Researcher: The target is a BLUF domain-containing protein from Novosphingobium, possibly just one domain of it: MTGDIRITPLSRLLYVSRCTLEETGAARDYLVAELTERSARRNAAVQLTGTLLCVGDAFIQVLEGPPAAIERTFEAICCDFRHEDVKLIDLVPVRERIFPEWSMVRIGADAEASVALEGDLEDIRFLVGINAREAISQMRRLLDSQRPTAEAA

The starting design is a 63-residue minibinder: SSKEKKIKNYKNFMEKMGIKGKAYKFLKKSEKKKKDLSEEEFKRQLHEISLEMEKELDKEFGI

Structure prediction before any mutation:
């Protein structure tokens, strides 16, 4: 972890947690969407970008940006009732953002496409425990495959 | 216990990140058993800290 400090410090954090929402199906999807939107607004205010996915009862999230903002945000996540058993998987200094387009985007939010994604999401959940960098690469690939060619940004 | 394991894990993560905020201080006190709280009260106090942190962010950025 102790490496060079970049001139423009930028870090990337990956964590996993257990979602404690008791709701299921569409009601749960709605609540997770609200959490994602709130996260996006707060992330924009502090120059954070990233992505979130839910696999079963697991939240998996990537945050990128200034180290101080990541620190405050992760501290708040650890205090949040909606997150249980928070586990820091990786925190590294980086030169570039992988997800610069979004203050926060949820992978697999499209309910109709989510059936095809179930296997991919489970693969990411498995990969998080053994190769954080590859897990993040797979998250990027899924976002690219889900985005229509239309201009969302 | 589940609480004690959580305290150690979260405190350790925060120390490695250099986090020294309200949540870290609460976890540090809890580990030293200066506040011996039930599982439910421990989680409730952490949530109160989370609400305080959200309020501070809202005020700072007008969210």
């Amino acid at each position: 972890m102790t490496g060079d400090i970049r001139i423009t410090p930028l870090s990337r954090l990956l964590y996993v947690s257990r979602c404690t929402l008791e709701e299921t199906g569409a009601a749960r999807d709605y609540l997770v969407a609200e959490l994602t939107e709130r996260s996006a607004r707060r992330n924009a205010a502090v120059q954070l970008t990233g992505t979130l996915l839910c696999v079963g009862d697991a939240f998996i999230q990537v945050l990128e940006g200034p180290p101080a903002a990541i620190e405050r945000t992760f501290e708040a996540i650890c205090c949040d009732f909606r997150h249980e058993d928070v586990k820091l998987i990786d925190l590294v200094p980086v030169r570039e953002r992988i997800f610069p387009e979004w203050s926060m985007v949820r992978i697999g939010a499209d309910a109709e496409a989510s059936v095809a994604l179930e296997g991919d999401l489970e693969d990411i959940r498995f990969l998080v425990g053994i190769n954080a960098r590859e897990a993040i690469s797979q998250m990027r690939r899924l976002l690219d495959s889900q985005r229509p060619t239309a201009e969302a940004a | 216990s589940s609480k004690e394991k959580k305290i150690k894990n979260y405190k350790n993560f925060m120390e490695k990140m250099g986090i020294k905020g309200k949540a870290y201080k609460f976890l540090k006190k809890s580990e030293k058993k200066k506040k011996d709280l039930s599982e439910e009260e421990f989680k409730r106090q952490l949530h109160e800290i989370s609400l305080e942190m959200e309020k501070e962010l809202d005020k700072e950025f007008g969210i």

Where does it sit?

Modeller: Its three helices face target helices bearing Arg42 to Val46 and Glu71 to Cys79, the following loop through Val86, and a strand carrying Leu88. Every structure and outcome here is a prediction, not an experimental finding. Each mutant is made from, and compared with, the best design so far, the incumbent.

Researcher: What does p.Lys43Asp do in binder helix 3?

Modeller: Computed binding goes up, making this the incumbent. Lys43's salt bridge to target Glu84 disappears and aspartate only grazes Phe81, but binder Lys5 gains a bridge to Asp85. That exchange doesn't clearly explain the improvement.

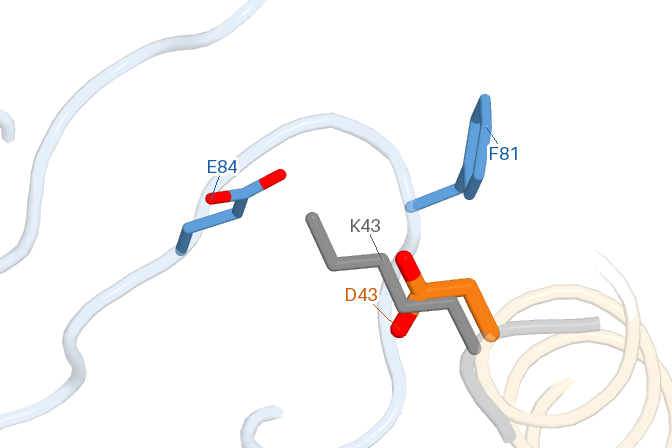
p.Lys43Asp, old side chain gray and new orange, with target Phe81 and Glu84 in blue. The close-ups each come from a single predicted structure, whose polar contacts are dashed; the text counts only contacts that most of the models share.

Researcher: And p.Tyr10Arg, in helix 1?

Modeller: It is predicted to be very harmful. Tyrosine packs against target Cys78 and Val86 and hydrogen-bonds to the backbone of Asp85 and Val86. Flexible, charged arginine probably cannot do both jobs, and no reliable pose emerges.

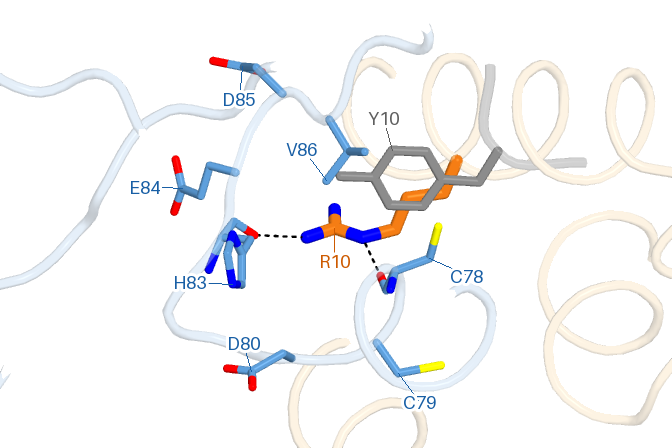
p.Tyr10Arg with target Cys78, Asp85 and Val86.

Researcher: What about p.Met17Arg in helix 1, together with p.Asp43Trp?

Modeller: Computed binding drops sharply. Met17 lies against target Glu71, Phe74, Leu88 and Leu91, while Asp43 is peripheral. The mutant has no dependable placement, and this pair alone cannot show which mutation is responsible.

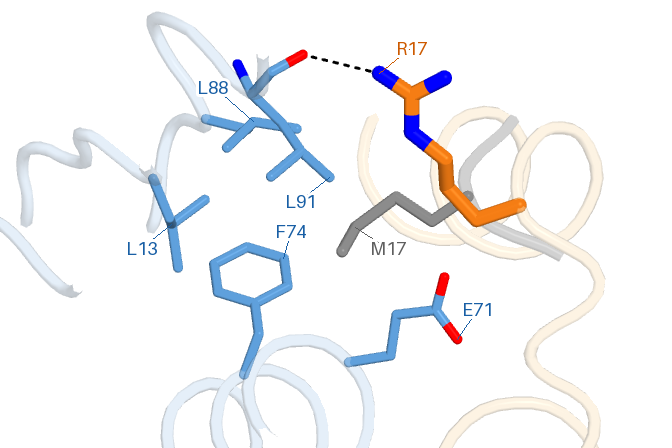
p.Met17Arg with target Glu71, Phe74, Leu88 and Leu91.

Researcher: Then p.Met17Arg alone?

Modeller: It is far inferior by the score, again without a reliable pose. This mutation suffices, presumably because it pushes charge into a largely hydrophobic patch.

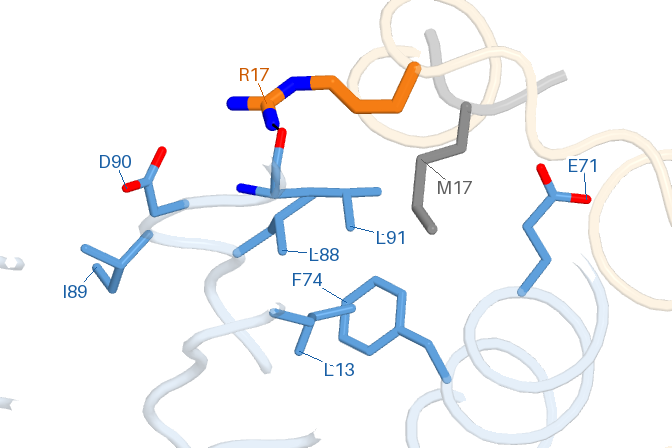
p.Met17Arg beside target Phe74, Leu88 and Leu91.

Researcher: How about p.Phe13His in helix 1 with p.Glu60Gln in helix 3?

Modeller: Together they are predicted to diminish binding. Histidine keeps phenylalanine's packing on target Phe74 and Leu88, reaches Lys87, and hydrogen-bonds to the backbone of Val86 and Leu88. Neutral glutamine loses Glu60's salt bridge to target Arg72. Either that loss or the more polar ring could be costly.

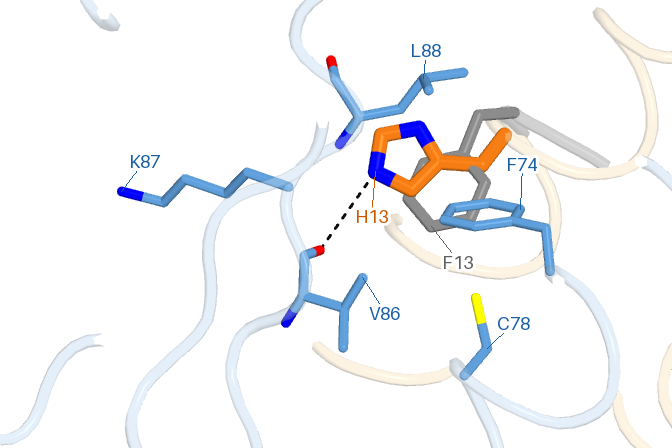
p.Phe13His with target Phe74, Val86, Lys87 and Leu88.

Researcher: And p.Glu54Thr, in helix 3?

Modeller: Computed binding goes down. Threonine still touches target Arg42 but cannot form glutamate's salt bridge, which apparently outweighs any repulsion from target Asp80.

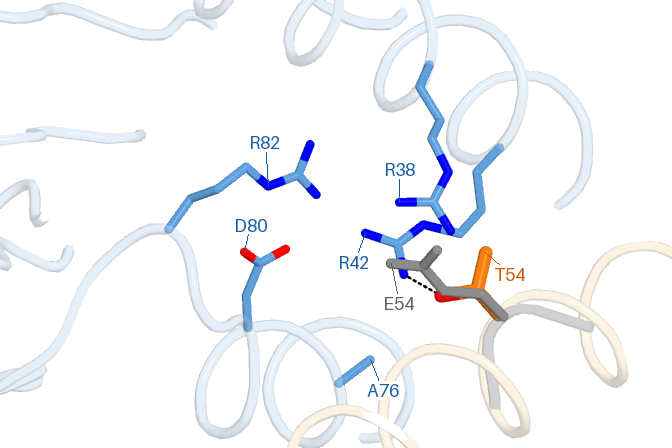
p.Glu54Thr with target Arg42 and Asp80.

Researcher: What of p.Lys5Arg, early in helix 1?

Modeller: It is predicted to be harmless, though no gain, so Lys5 stays. Either positive side chain bridges to target Asp85.

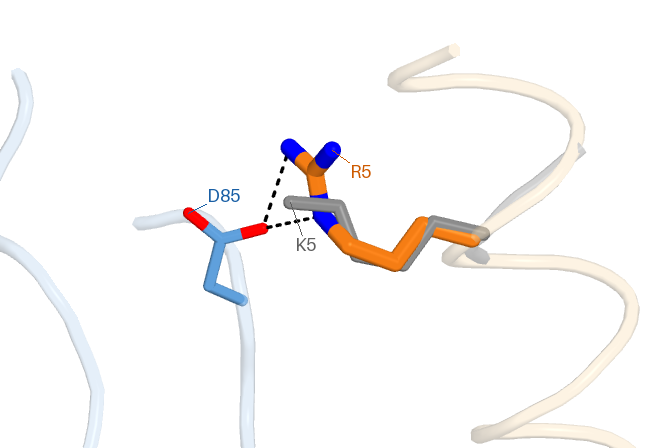
p.Lys5Arg with target Asp85.

Researcher: And p.Ala23Gly, in helix 2?

Modeller: This is predicted to boost binding and becomes the incumbent. Alanine's packing on target Glu75 goes, while the backbone hydrogen bond remains. Removing the methyl may let the backbone settle around that glutamate.

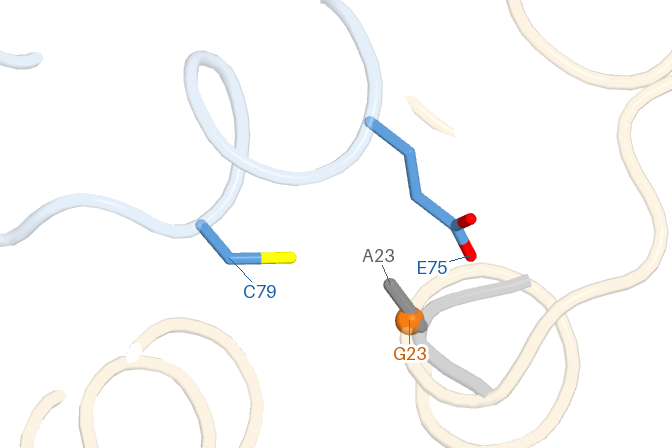
p.Ala23Gly with target Glu75 and Cys79.

Researcher: How does p.Phe13Leu fare?

Modeller: Computed binding is essentially unchanged, and Phe13 stays. Leucine gives up target Lys87 but still covers Phe74 and Leu88, suggesting that hydrophobic bulk serves here without a ring.

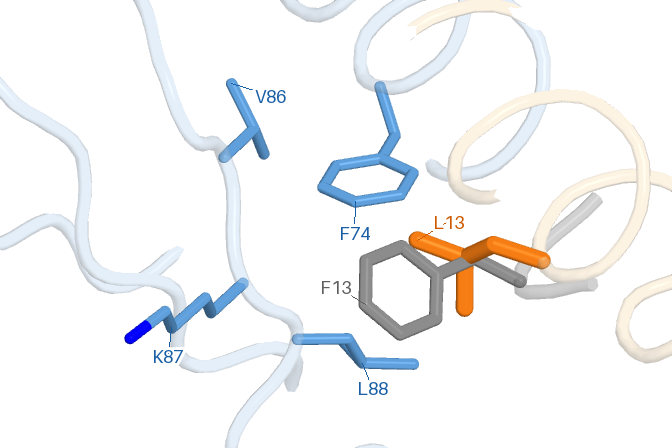
p.Phe13Leu with target Phe74, Lys87 and Leu88.

Researcher: What about p.Met53Arg, in helix 3?

Modeller: Computed binding falls steeply. Methionine packs on target Glu75 and Ala76, whereas the mutant cannot be placed with confidence. Despite the nearby acid, arginine may be too bulky and polar here.

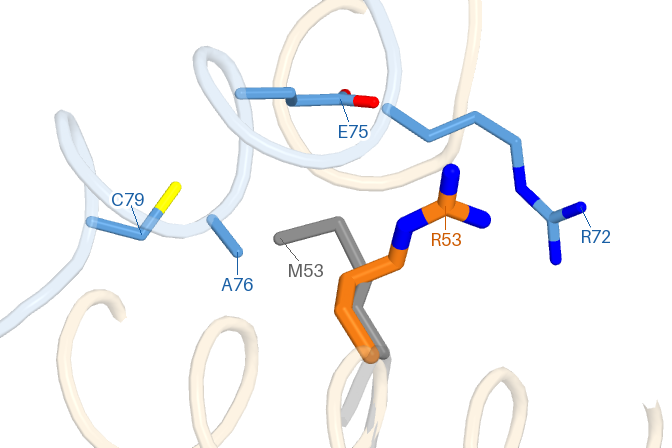
p.Met53Arg laid onto the earlier pose, with target Arg72, Glu75 and Ala76.

Researcher: And p.Tyr10Arg with p.Phe61Leu, near helix 3's end?

Modeller: The pair is far inferior by the score, with no trustworthy pose. Phe61 normally covers target Ala45 and Val46, but losing Tyr10 could explain everything, so leucine's effect is unknown.

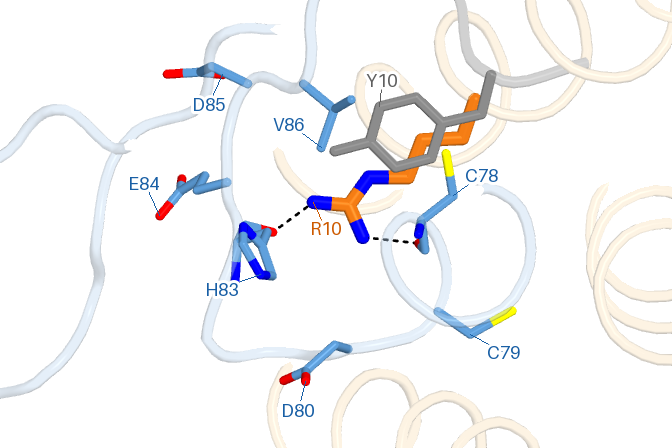
p.Tyr10Arg with target Cys78 and the loop from Asp80 to Val86.

Researcher: What about p.Tyr10Arg alone on this incumbent?

Modeller: It is again predicted to be very harmful. No reliable pose appears, so Gly23 doesn't make up for tyrosine's lost packing and hydrogen bonding.

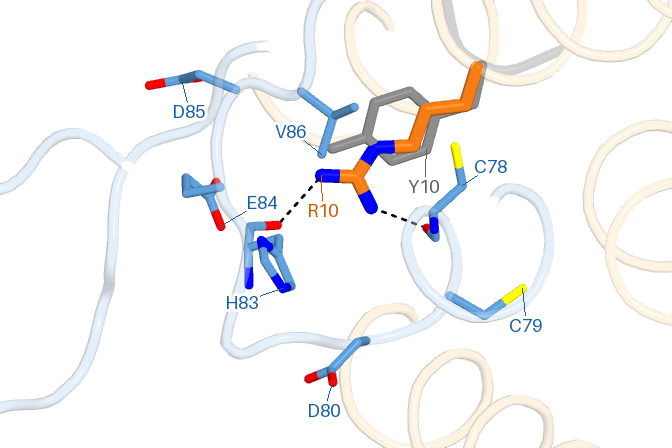
p.Tyr10Arg beside target Cys78, Asp85 and Val86.

Researcher: And p.Lys6Ile, in helix 1?

Modeller: Computed binding goes down heavily. Lys6 forms a salt bridge with target Glu84, which isoleucine cannot replace, and the placement becomes uncertain. Positive charge seems valuable beside this acidic loop.

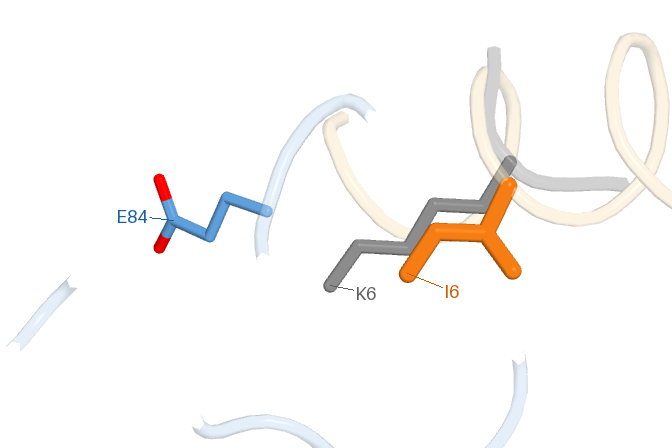
p.Lys6Ile with target Glu84.

Researcher: What if p.Tyr10Arg comes with p.Leu57Phe, in helix 3?

Modeller: That is predicted to diminish binding, though less than p.Tyr10Arg alone. Arginine now touches target Cys78 and hydrogen-bonds to the backbone of Cys78 and His83. Where Leu57 meets only target Arg72, phenylalanine also reaches Arg42, Ala45 and Val46, plausibly steadying the complex. Neither mutation is kept.

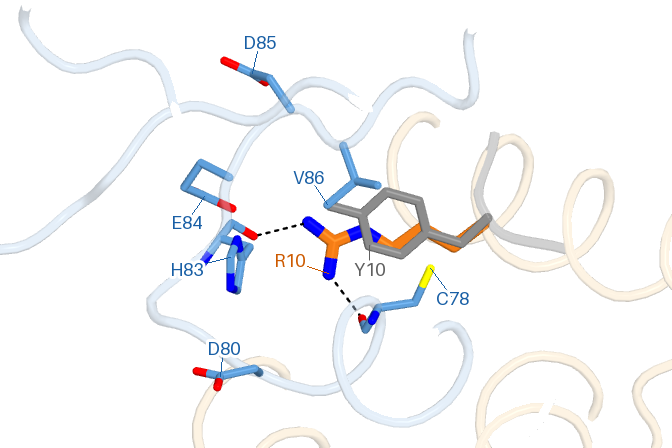
p.Tyr10Arg with target Cys78, His83 and Val86.

Researcher: And p.Glu60Asp?

Modeller: Computed binding holds about level, so Glu60 remains. The shorter acid still bridges to target Arg72, suggesting charge matters more than length.

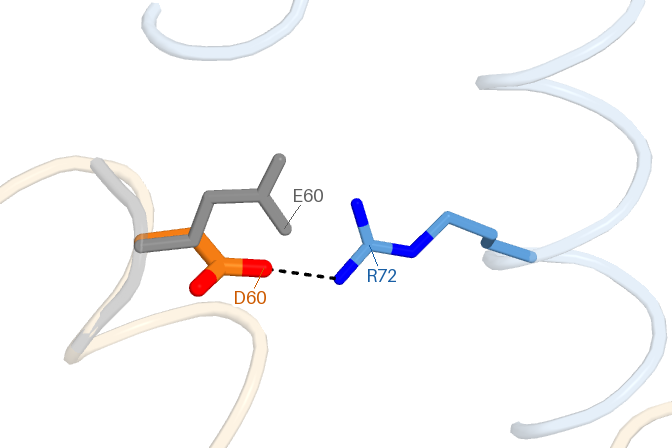
p.Glu60Asp with target Arg72.

Researcher: How about p.Met14Leu in helix 1 with p.Leu57Phe?

Modeller: The pair is superior by the score and becomes the incumbent. Leu14 keeps methionine's contact with target Glu75 and trades Cys78 for Phe74. Phe57 extends beyond target Arg72 to Arg42 and Val46, while binder Met17 loses Leu88. Broader packing may explain the gain, but neither mutation is isolated here.

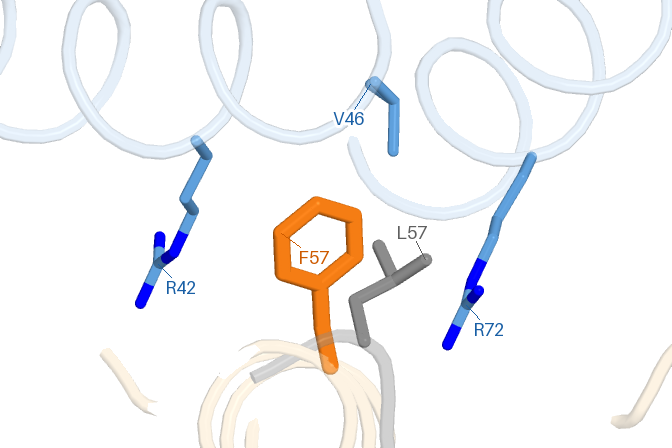
p.Leu57Phe with target Arg42, Val46 and Arg72.

Researcher: And p.Tyr10Asp with p.Gly21Arg, in the loop before helix 2?

Modeller: They are predicted to diminish binding greatly, leaving no dependable pose. Aspartate removes tyrosine's ring and adds negative charge near an acidic loop. Gly21 only brushes target Glu75, and arginine's share of the loss is unclear.

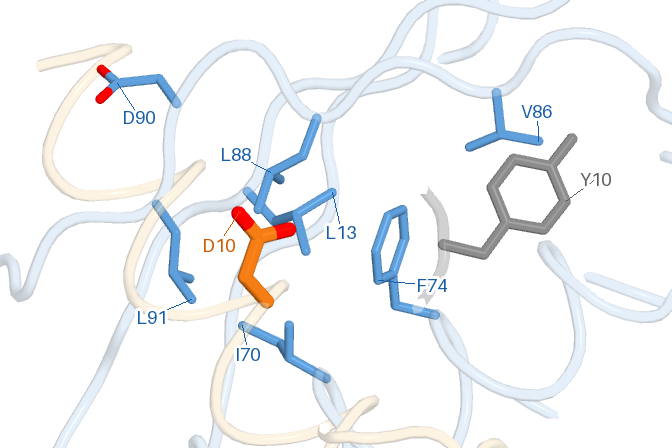
p.Tyr10Asp laid onto the earlier pose, with target Phe74, Val86 and Leu88.

Researcher: What about p.Tyr10Phe with p.His47Asn, in helix 3?

Modeller: Computed binding goes far down. Phenylalanine retains the packing on target Cys78 and Val86 but loses the backbone hydrogen bonds. Asparagine, like histidine, touches target Phe81, and adds a bond to its backbone. The missing hydroxyl is the likelier cause, though unproven.

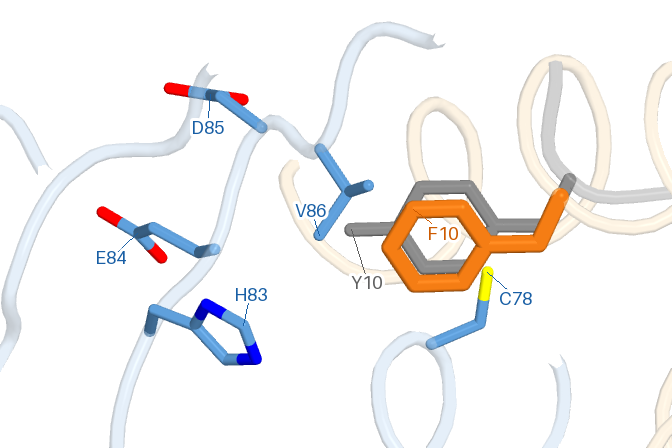
p.Tyr10Phe with target Cys78, Asp85 and Val86.

Researcher: And p.Tyr10Trp?

Modeller: It is predicted to be very harmful. Tryptophan also packs on target Cys78 and Val86 without tyrosine's hydrogen bonds, even as binder Gly21 gains one to Glu75. An aromatic ring alone appears insufficient.

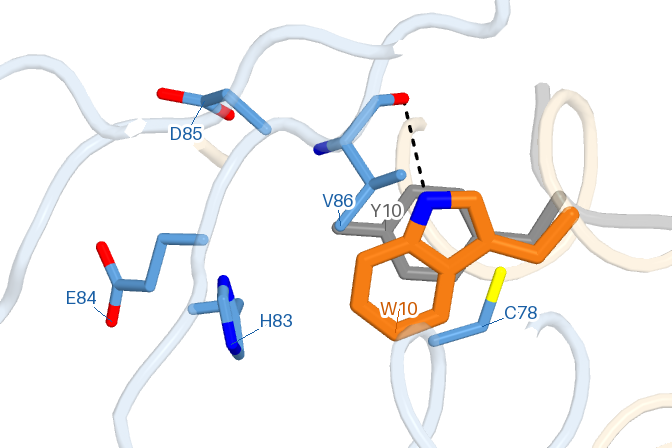
p.Tyr10Trp with target Cys78, Asp85 and Val86.

Researcher: Which design is best overall?

Modeller: The one carrying p.Met14Leu, p.Ala23Gly, p.Lys43Asp and p.Leu57Phe, far superior to the start by the score, with a confidently predicted interface: SSKEKKIKNYKNFLEKMGIKGKGYKFLKKSEKKKKDLSEEEFDRQLHEISLEMEKEFDKEFGI

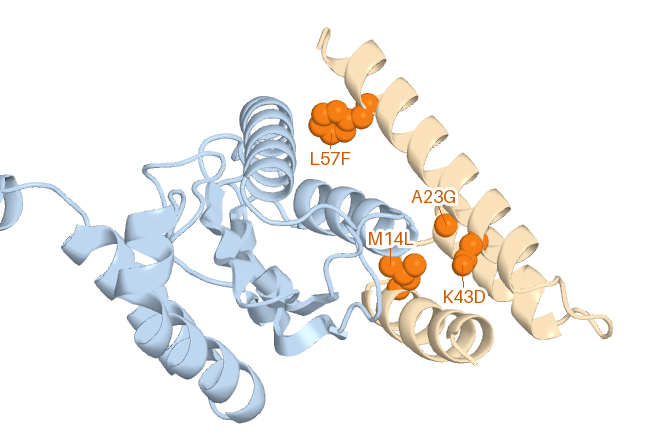
The final complex, target pale blue and binder pale orange, with side chains changed from the start as orange spheres.

Researcher: So what does this target want from a binder?

Modeller: The predictions favor tyrosine at binder position 10, combining packing with hydrogen bonds to the target's loop backbone. They favor hydrophobic residues at 13, 14 and 17 around target Phe74, methionine at 53 against Glu75 and Ala76, and phenylalanines at 57 and 61 over Val46. Binder backbone at 22 to 24 holds target Glu75, with glycine preferred to alanine at 23.

Around that core, they favor positive binder residues at 5 and 6 facing Asp85 and Glu84, and acids at 54 and 60 facing Arg42 and Arg72. Not every salt bridge pays, since aspartate beats lysine at 43. They argue against replacing Tyr10, removing the charge at 6 or 54, and putting arginine at 17 or 53.